Q: The target is an NADH:ubiquinone oxidoreductase 30kDa subunit domain-containing protein from the TACK group.

Target sequence: MELSREAQMVDDLKRYFADKIIKAEIVRARRVNVEVKAGAHRDIIKFLKNRYDIRHIVTITGVDLGKDIELIYHLSPDNRQWLLNIRTKVPKDNPKIETIIDILPGAIFYEREVNDLLGVIFEGHEMPKHFILPDDWPEGEYPLRKDWKPKEGVPSARV

Starting minibinder: GSSFSENAASLKLLFYIMKRIGKKLLGFDDDEEDAEDIFEEYLEDFTDDPEYKEYLKKEFKEFLKKEKEKRKQ

In silico complex, binder last:
Amino acid sequence: MELSREAQMVDDLKRYFADKIIKAEIVRARRVNVEVKAGAHRDIIKFLKNRYDIRHIVTITGVDLGKDIELIYHLSPDNRQWLLNIRTKVPKDNPKIETIIDILPGAIFYEREVNDLLGVIFEGHEMPKHFILPDDWPEGEYPLRKDWKPKEGVPSARV
Amino acid sequence: GSSFSENAASLKLLFYIMKRIGKKLLGFDDDEEDAEDIFEEYLEDFTDDPEYKEYLKKEFKEFLKKEKEKRKQ
């Protein structure tokens, strides 16, 4: 039986990255979720770029799971027929992950957005100022974290 | 419960992100479902209230429909 393109991709990922693939799911036609060990995301994204021509980054989302922050790299080929989500978790109390801007330069502003909103440090990506938040936003205030509460004098609290 | 839902400035931030992502997804063959999937990830950070999640999802769907109509013009 000939495997679908999605099934072939999942099979390739499991063959090449075995223990680095925590979970892989074909959600529906041309929609795939893959959870990977932290630290493996760069090699996996590079593999997908080179083998499957996945060169477009739609966005990066961060989800505060309590103990971890989940990072989700939403990727597609240029024809926008596929959406592939590479998911990985970092500890919320030490949320560091290597940048992917050398692999997919379009990730530059999405990494800055996640840093602003959730405080994730993208190692190798220099971020001198806030991107989404106002320049006067207080350091250490991450408005998408579940435990964040607006403080008196924070610009967002005045709206 | 989530204290984030009690902050009007955070709501503005959520809608800004939602509009940016919605525009990026226009042209995908399953753009409304894709947008809901991604938006749900932000909603997980934003609120635990299922009624409020449903309201925000409806607002996002309406935004996408309007953006699609603009492209036909």
């Amino acid at each position: 039986m000939e495997l679908s393109r999605e099934a072939q991709m999942v099979d390739d990922l499991k063959r090449y990255f075995a223990d680095k693939i925590i979970k892989a799911e074909i959600v529906r036609a041309r929609r795939v979720n893959v959870e990977v060990k932290a630290g493996a995301h760069r090699d996996i994204i590079k593999f997908l770029k080179n083998r499957y021509d996945i060169r477009h980054i739609v966005t990066i989302t961060g989800v505060d799971l309590g103990k971890d922050i989940e990072l989700i790299y939403h990727l597609s080929p240029d024809n926008r027929q596929w959406l592939l989500n590479i998911r990985t978790k970092v500890p919320k109390d030490n949320p560091k992950i290597e940048t992917i801007i050398d692999i997919l330069p379009g990730a530059i502003f999405y990494e800055r957005e996640v840093n602003d909103l959730l405080g994730v440090i993208f190692e190798g990506h220099e971020m001198p100022k806030h991107f989404i938040l106002p320049d006067d936003w207080p350091e250490g205030e991450y408005p998408l974290r579940k435990d964040w509460k607006p403080k008196e004098g924070v610009p967002s609290a005045r709206v | 419960g989530s204290s984030f839902s009690e902050n009007a400035a955070s709501l503005k931030l959520l809608f800004y992100i939602m509009k940016r992502i919605g525009k990026k997804l226009l042209g995908f063959d399953d753009d409304e479902e894709d947008a809901e999937d991604i938006f749900e990830e932000y909603l997980e950070d934003f609120t635990d209230d299922p009624e409020y999640k449903e309201y925000l999802k409806k607002e996002f769907k309406e935004f996408l429909k309007k953006e699609k109509e603009k492209r036909k013009q």

Where does the binder sit?

A: Its first two helices cover a target sheet bearing V58, T59, T61 and H74, and reach the target's Y110, E113, L117 and the loop around L144. Acidic binder residues meet target R28, R30 and R31. Every structure and binding outcome here is computed, not measured.

Q: What does the binder mutation pair A9E+E41Y do?

A: Binder A9, in helix 1, grazes target V159, and E41, in helix 2, forms a salt bridge with target R87. Predicted affinity increases greatly, and this candidate becomes the reference, the design that further mutations build on. E9 packs against target W148 and hydrogen-bonds to S156 and the A157 backbone, while Y41 rests on target I72. Either the polar anchoring or the aromatic packing could be responsible.

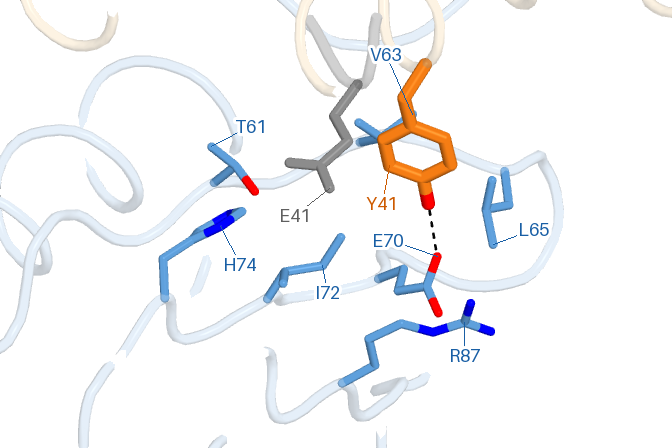
E41Y, with the old side chain gray, the new one orange and target residues, including I72 and R87, blue. Dashes in these pictures mark polar contacts in a single prediction; the text goes by what most predictions agree on, which may be fewer bonds.

Q: What about F28S, in the loop between the helices?

A: F28 lies against target V58, S76 and R80. The candidate ranks lower and is dropped. Serine finds no lasting partner, so in this setting the ring's packing seems to go unreplaced.

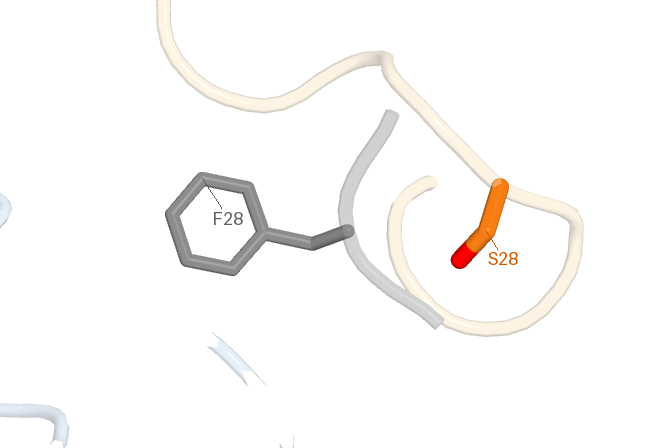
F28S, with the old binder laid onto the new pose.

Q: And D45N+F46Q, in helix 2?

A: D45 touches target V63 and pairs with K146, while F46 has no stable contact. Predicted affinity is about unchanged, so the reference stays. N45 meets target V63 and L65 and bonds through its backbone to K146, perhaps offsetting the lost salt bridge. Q46 only brushes the surface.

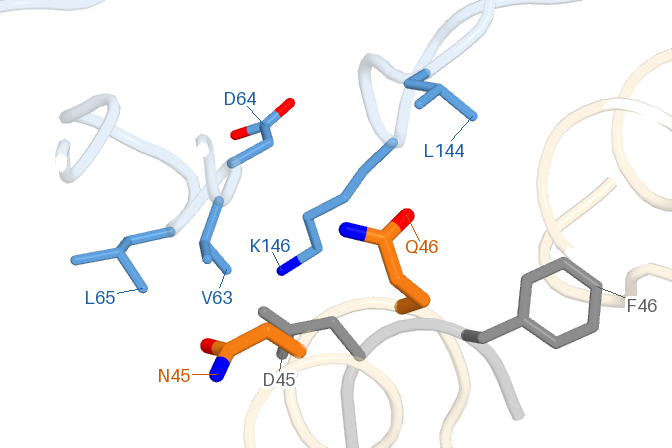
D45N+F46Q near target V63, L65 and K146.

Q: How does N7M fare?

A: N7, in the loop before helix 1, sits against target W148 and P150. Predicted affinity decreases, and N7 stays. Methionine merely grazes target V154 and P155, the pose shifts, and binder E9 loses several contacts. A longer, nonpolar side chain may fit this spot poorly.

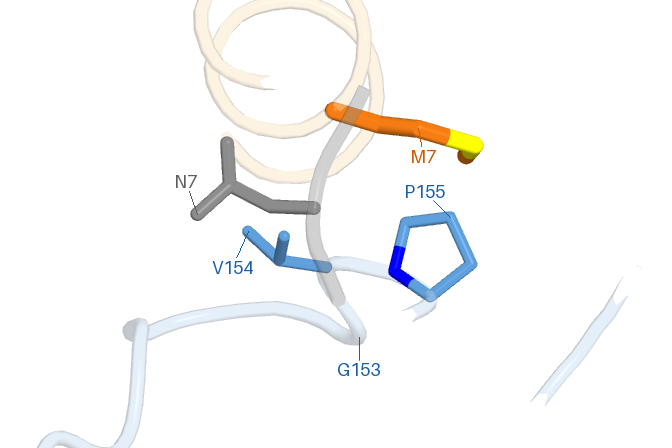
N7M near target V154 and P155, with the old binder overlaid on the new pose.

Q: What happens with K24R+F28S?

A: K24, in helix 1, touches target V58 and hydrogen-bonds to Y110; F28 covers target V58, S76 and R80. This candidate ranks far lower and is set aside. R24 bonds to target T59 and pairs with E113, but S28 hardly reaches R80. The pose shifts, and binder N7 and E9 leave target W148. Lost packing may outweigh the new bonds.

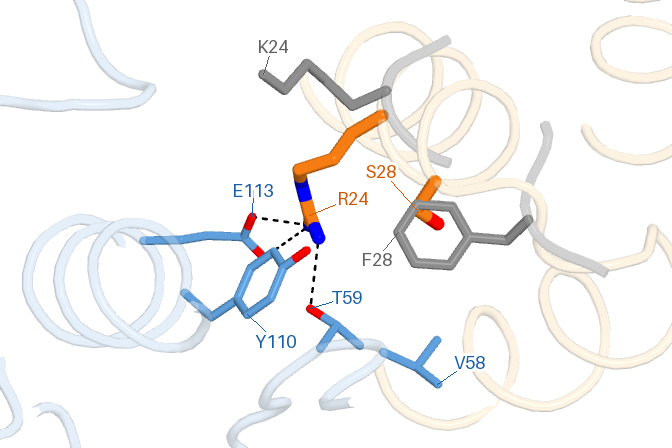
K24R+F28S near target T59, Y110 and E113, with the old binder overlaid on the new pose.

Q: And E9A+F28Y?

A: E9 holds target W148, S156 and A157, and F28 has those same partners as before. The pair ranks lower, leaving the reference in place. In a shifted pose, A9 only skims target S156, and Y28 keeps just R80. The missing carboxylate or the added hydroxyl could each be at fault.

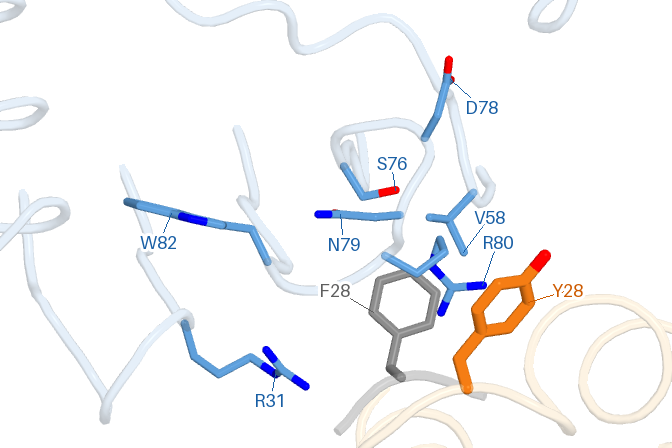
F28Y near target V58, S76 and R80.

Q: What does K24R+D45N give?

A: K24 contacts target V58 and Y110, and D45 contacts target V63 and K146. Predicted affinity increases, making this the reference. R24 keeps both partners, adds a hydrogen bond to the target's V58 backbone, and bonds through its own backbone to R80. N45 trades the K146 salt bridge for a hydrogen bond. Arginine's extra hydrogen-bond donors may help, though neither mutation appears alone.

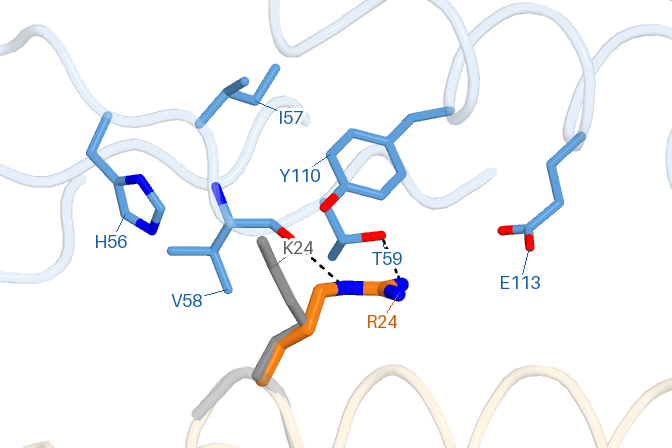
K24R near target V58, T59 and Y110.

Q: What about D29F, in the connecting loop?

A: D29 forms salt bridges with target R30 and R31. Predicted affinity decreases sharply, so D29 stays. F29 lies against target R80, W82 and L83 instead, while binder I21 loses target T59 and binder R24 loses V58. Here the new packing apparently cannot repay those losses and the broken charge pairs.

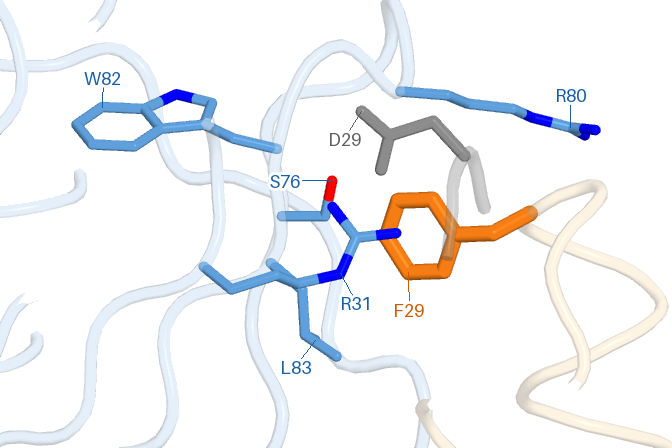
D29F near target R80, W82 and L83, with the old binder overlaid on the new pose.

Q: And Y42A, in helix 2?

A: Y42 covers target T61, G62 and V63 and hydrogen-bonds to the G62 backbone. The candidate ranks higher and becomes the reference. A42 scarcely reaches V63, but binder L13 and L14 now meet target L144, and the binder's S3 backbone bonds to K146, although binder E9 loses packing. Removing the bulky ring may let helix 1 settle against the target loop.

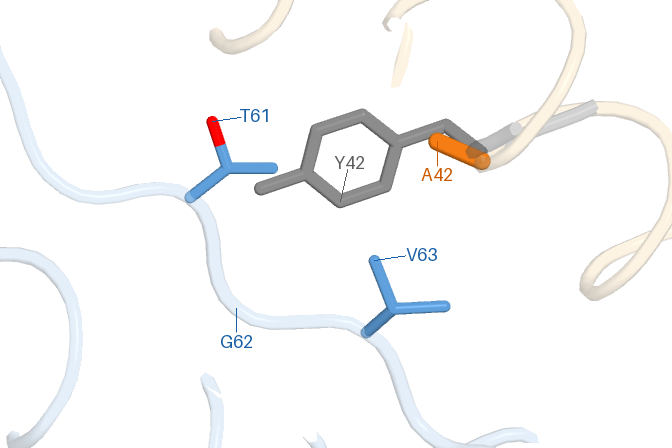
Y42A beside target T61, G62 and V63.

Q: How does D29F behave in this reference?

A: D29 still pairs with target R30 and R31, and its backbone also bonds to R31. The ranking holds about level, and the mutation is not kept. F29 now spreads over target V58 and S76 as well as R80, W82 and L83. That broader packing may compensate for the salt bridges, which suggests that a mutation's cost depends on its surroundings.

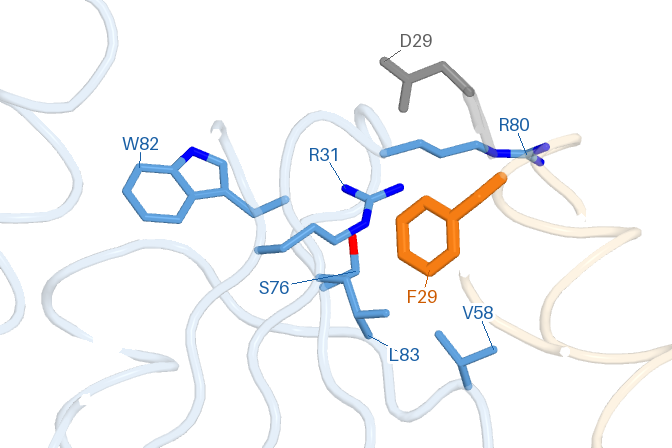
D29F near target V58, S76 and W82, with the old binder overlaid on the new pose.

Q: What about I38T+F46Q?

A: In helix 2, I38 touches target T61 and H74, and F46 now touches L144. Predicted affinity hardly moves, and the reference stands. T38 keeps the same partners, and Q46 hydrogen-bonds to the target's L144 backbone. Both spots seem to accept polar side chains.

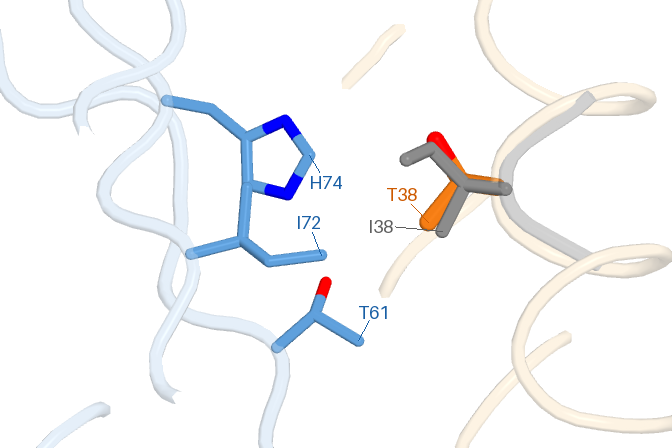
I38T near target T61, I72 and H74.

Q: And I21Y+D34E?

A: I21, in helix 1, rests on target T61. D34, in helix 2, pairs with target R28 and R31 and touches L83. This candidate ranks lower and is discarded. Y21 adds contact with target T59 and a hydrogen bond to E113, while E34 keeps R31 and bonds to N85 but loses R28. The missing salt bridge could explain it, as could crowding by tyrosine, since binder L25 loses target T59.

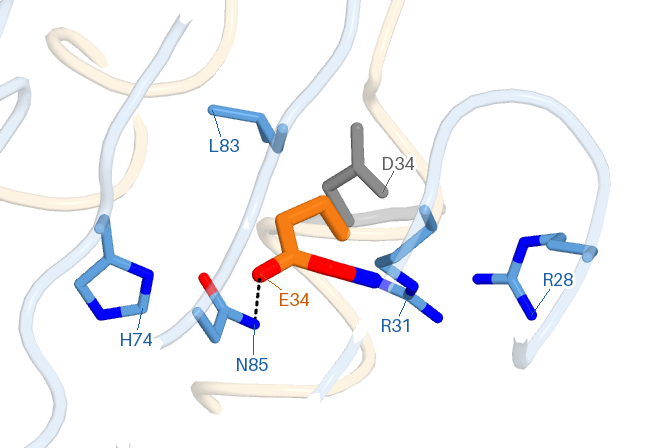
D34E near target R28, R31 and N85.

Q: What does K12M do?

A: K12, in helix 1, only grazes target V159. Predicted affinity stays much the same, and K12 remains. Methionine makes no lasting contact, so the position probably contributes little in this pose.

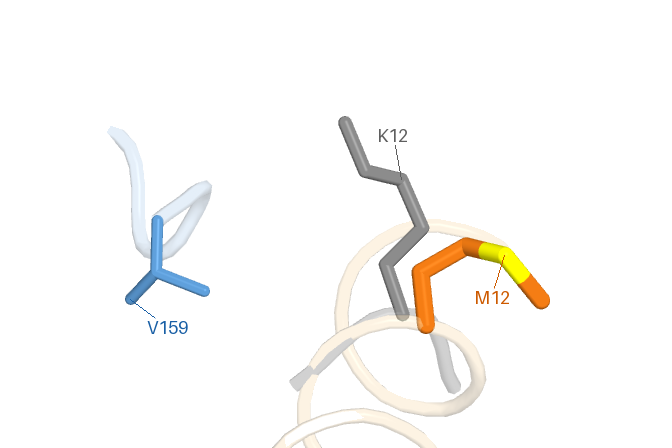
K12M near target V159.

Q: How does F28S behave in this reference?

A: F28 now lies across target V58, S76, R80, W82 and L83. The candidate ranks about equally and is not adopted. S28 hydrogen-bonds to target R31 and touches R80, while the backbones of binder R24 and L25 also bond to R80. These bonds may replace the ring's contribution, whereas serine finds little to hold in the earlier candidates.

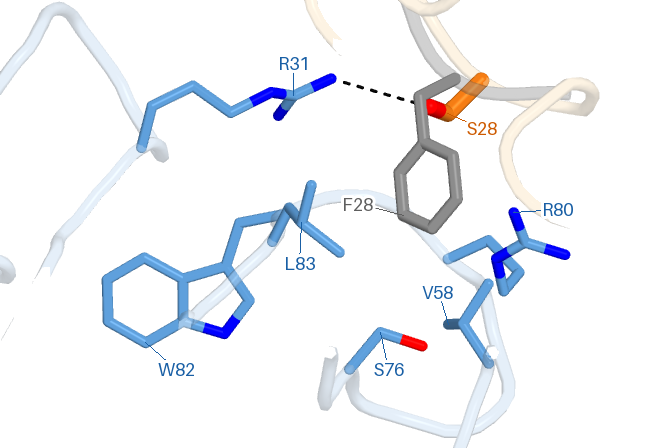
F28S near target R31, R80 and W82.

Q: And S2Y, near the N-terminus?

A: S2 brushes target L65 and K146. The ranking is essentially unchanged, as is the reference. Tyrosine only skims K146, so its ring presumably finds nowhere to settle.

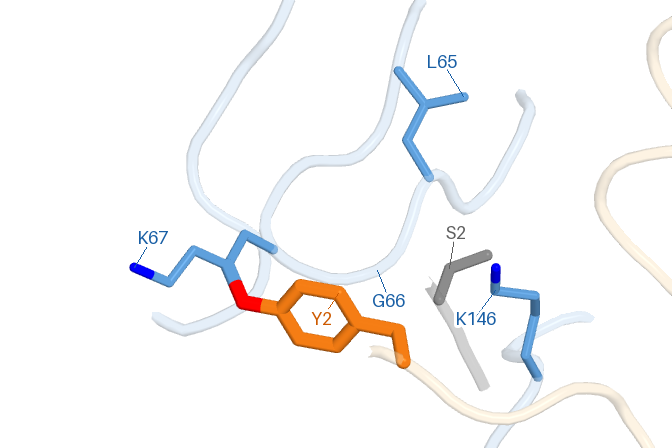
S2Y near target L65 and K146.

Q: What happens with L13I+F46Q?

A: L13, in helix 1, nestles among target L117, P143, L144, A157 and V159, and F46 touches L144. Predicted affinity remains similar, and neither mutation is kept. I13 loses L117 and V159, and Q46 makes only glancing contact. New bonds from binder S5 to the target backbone at K146 and W148 may compensate.

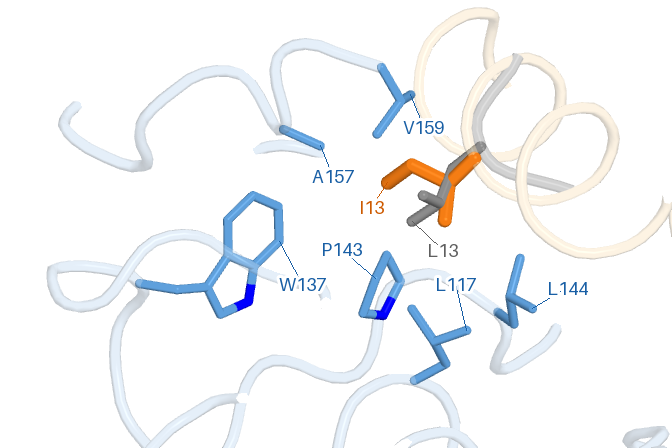
L13I among target L117, P143, L144 and A157.

Q: And D29S+N45D?

A: D29 pairs with target R30 and R31, while N45 touches target V63 and bonds through its backbone to K146. Predicted affinity decreases greatly, so both stay. S29 has no stable partner, D45 moves to target D64, L144 and R158, and the shifted pose loses contacts at binder S3 and N7. Serine may surrender the salt bridges without phenylalanine's packing, but its effect cannot be separated from that of N45D.

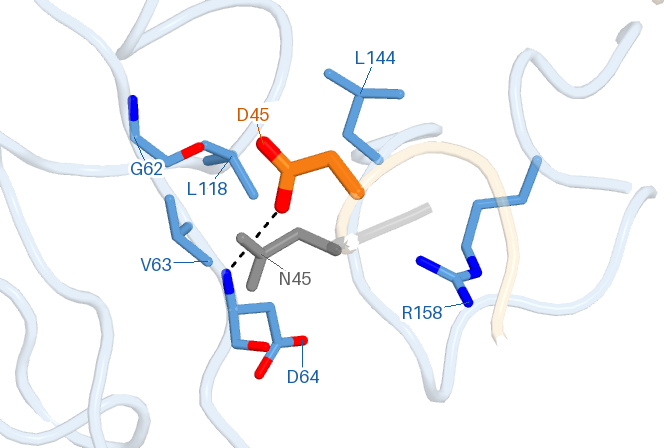
N45D near target D64, L144 and R158, with the old binder overlaid on the new pose.

Q: What about N7D?

A: N7 hydrogen-bonds to the target's W148 backbone and touches P150. This candidate ranks level with the reference, which stays. D7 keeps P150 but loses the bond, while binder S5 gains a backbone bond to target K146. Aspartate's resemblance to asparagine may explain why it is tolerated where methionine, in an earlier reference, is not.

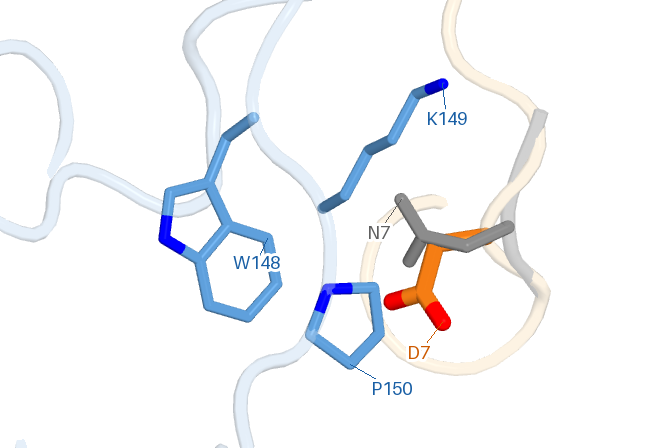
N7D near target W148, K149 and P150.

Q: Which design is best overall?

A: The one carrying A9E+K24R+E41Y+Y42A+D45N. It ranks far higher than the start, and its interface is predicted with confidence.

Final sequence: GSSFSENAESLKLLFYIMKRIGKRLLGFDDDEEDAEDIFEYALENFTDDPEYKEYLKKEFKEFLKKEKEKRKQ

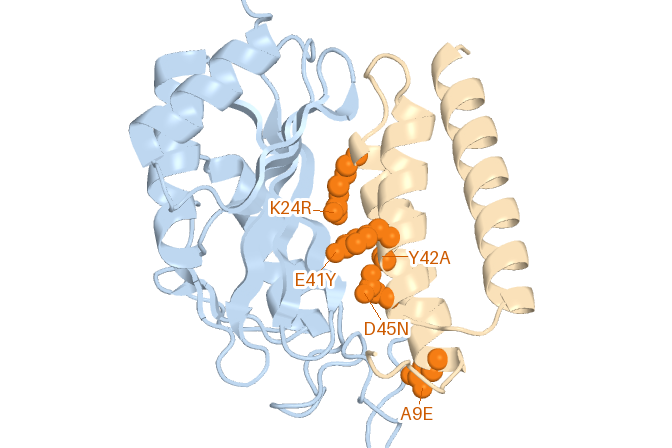
The whole final complex, with the target pale blue, the binder pale orange and side chains that differ from the start as orange spheres.

Q: What does this target want from a binder?

A: The predictions favor a nonpolar face on helix 1: binder L13, L14 and I17 against the target patch around L117 and L144, and I21 and L25 on the sheet. Beside them, binder R20 and R24 pair with target E113. Acidic binder residues D29, E33 and D34 meet the target's cluster of R28, R30 and R31, and F28 covers the patch around target W82.

In helix 2 they favor a small residue at 42, the only gain traced to a single mutation. Binder Y41 against target I72 and N45 by target K146 belong to improving pairs, as do E9 and R24. Position 7 appears to suit a short polar side chain, while 2, 12, 38 and 46 tolerate the changes tried.

They disfavor N7M and the combinations I21Y+D34E, E9A+F28Y, K24R+F28S and D29S+N45D. Replacing binder F28 or D29 is risky: at best it breaks even, apparently when other contacts fill the gap.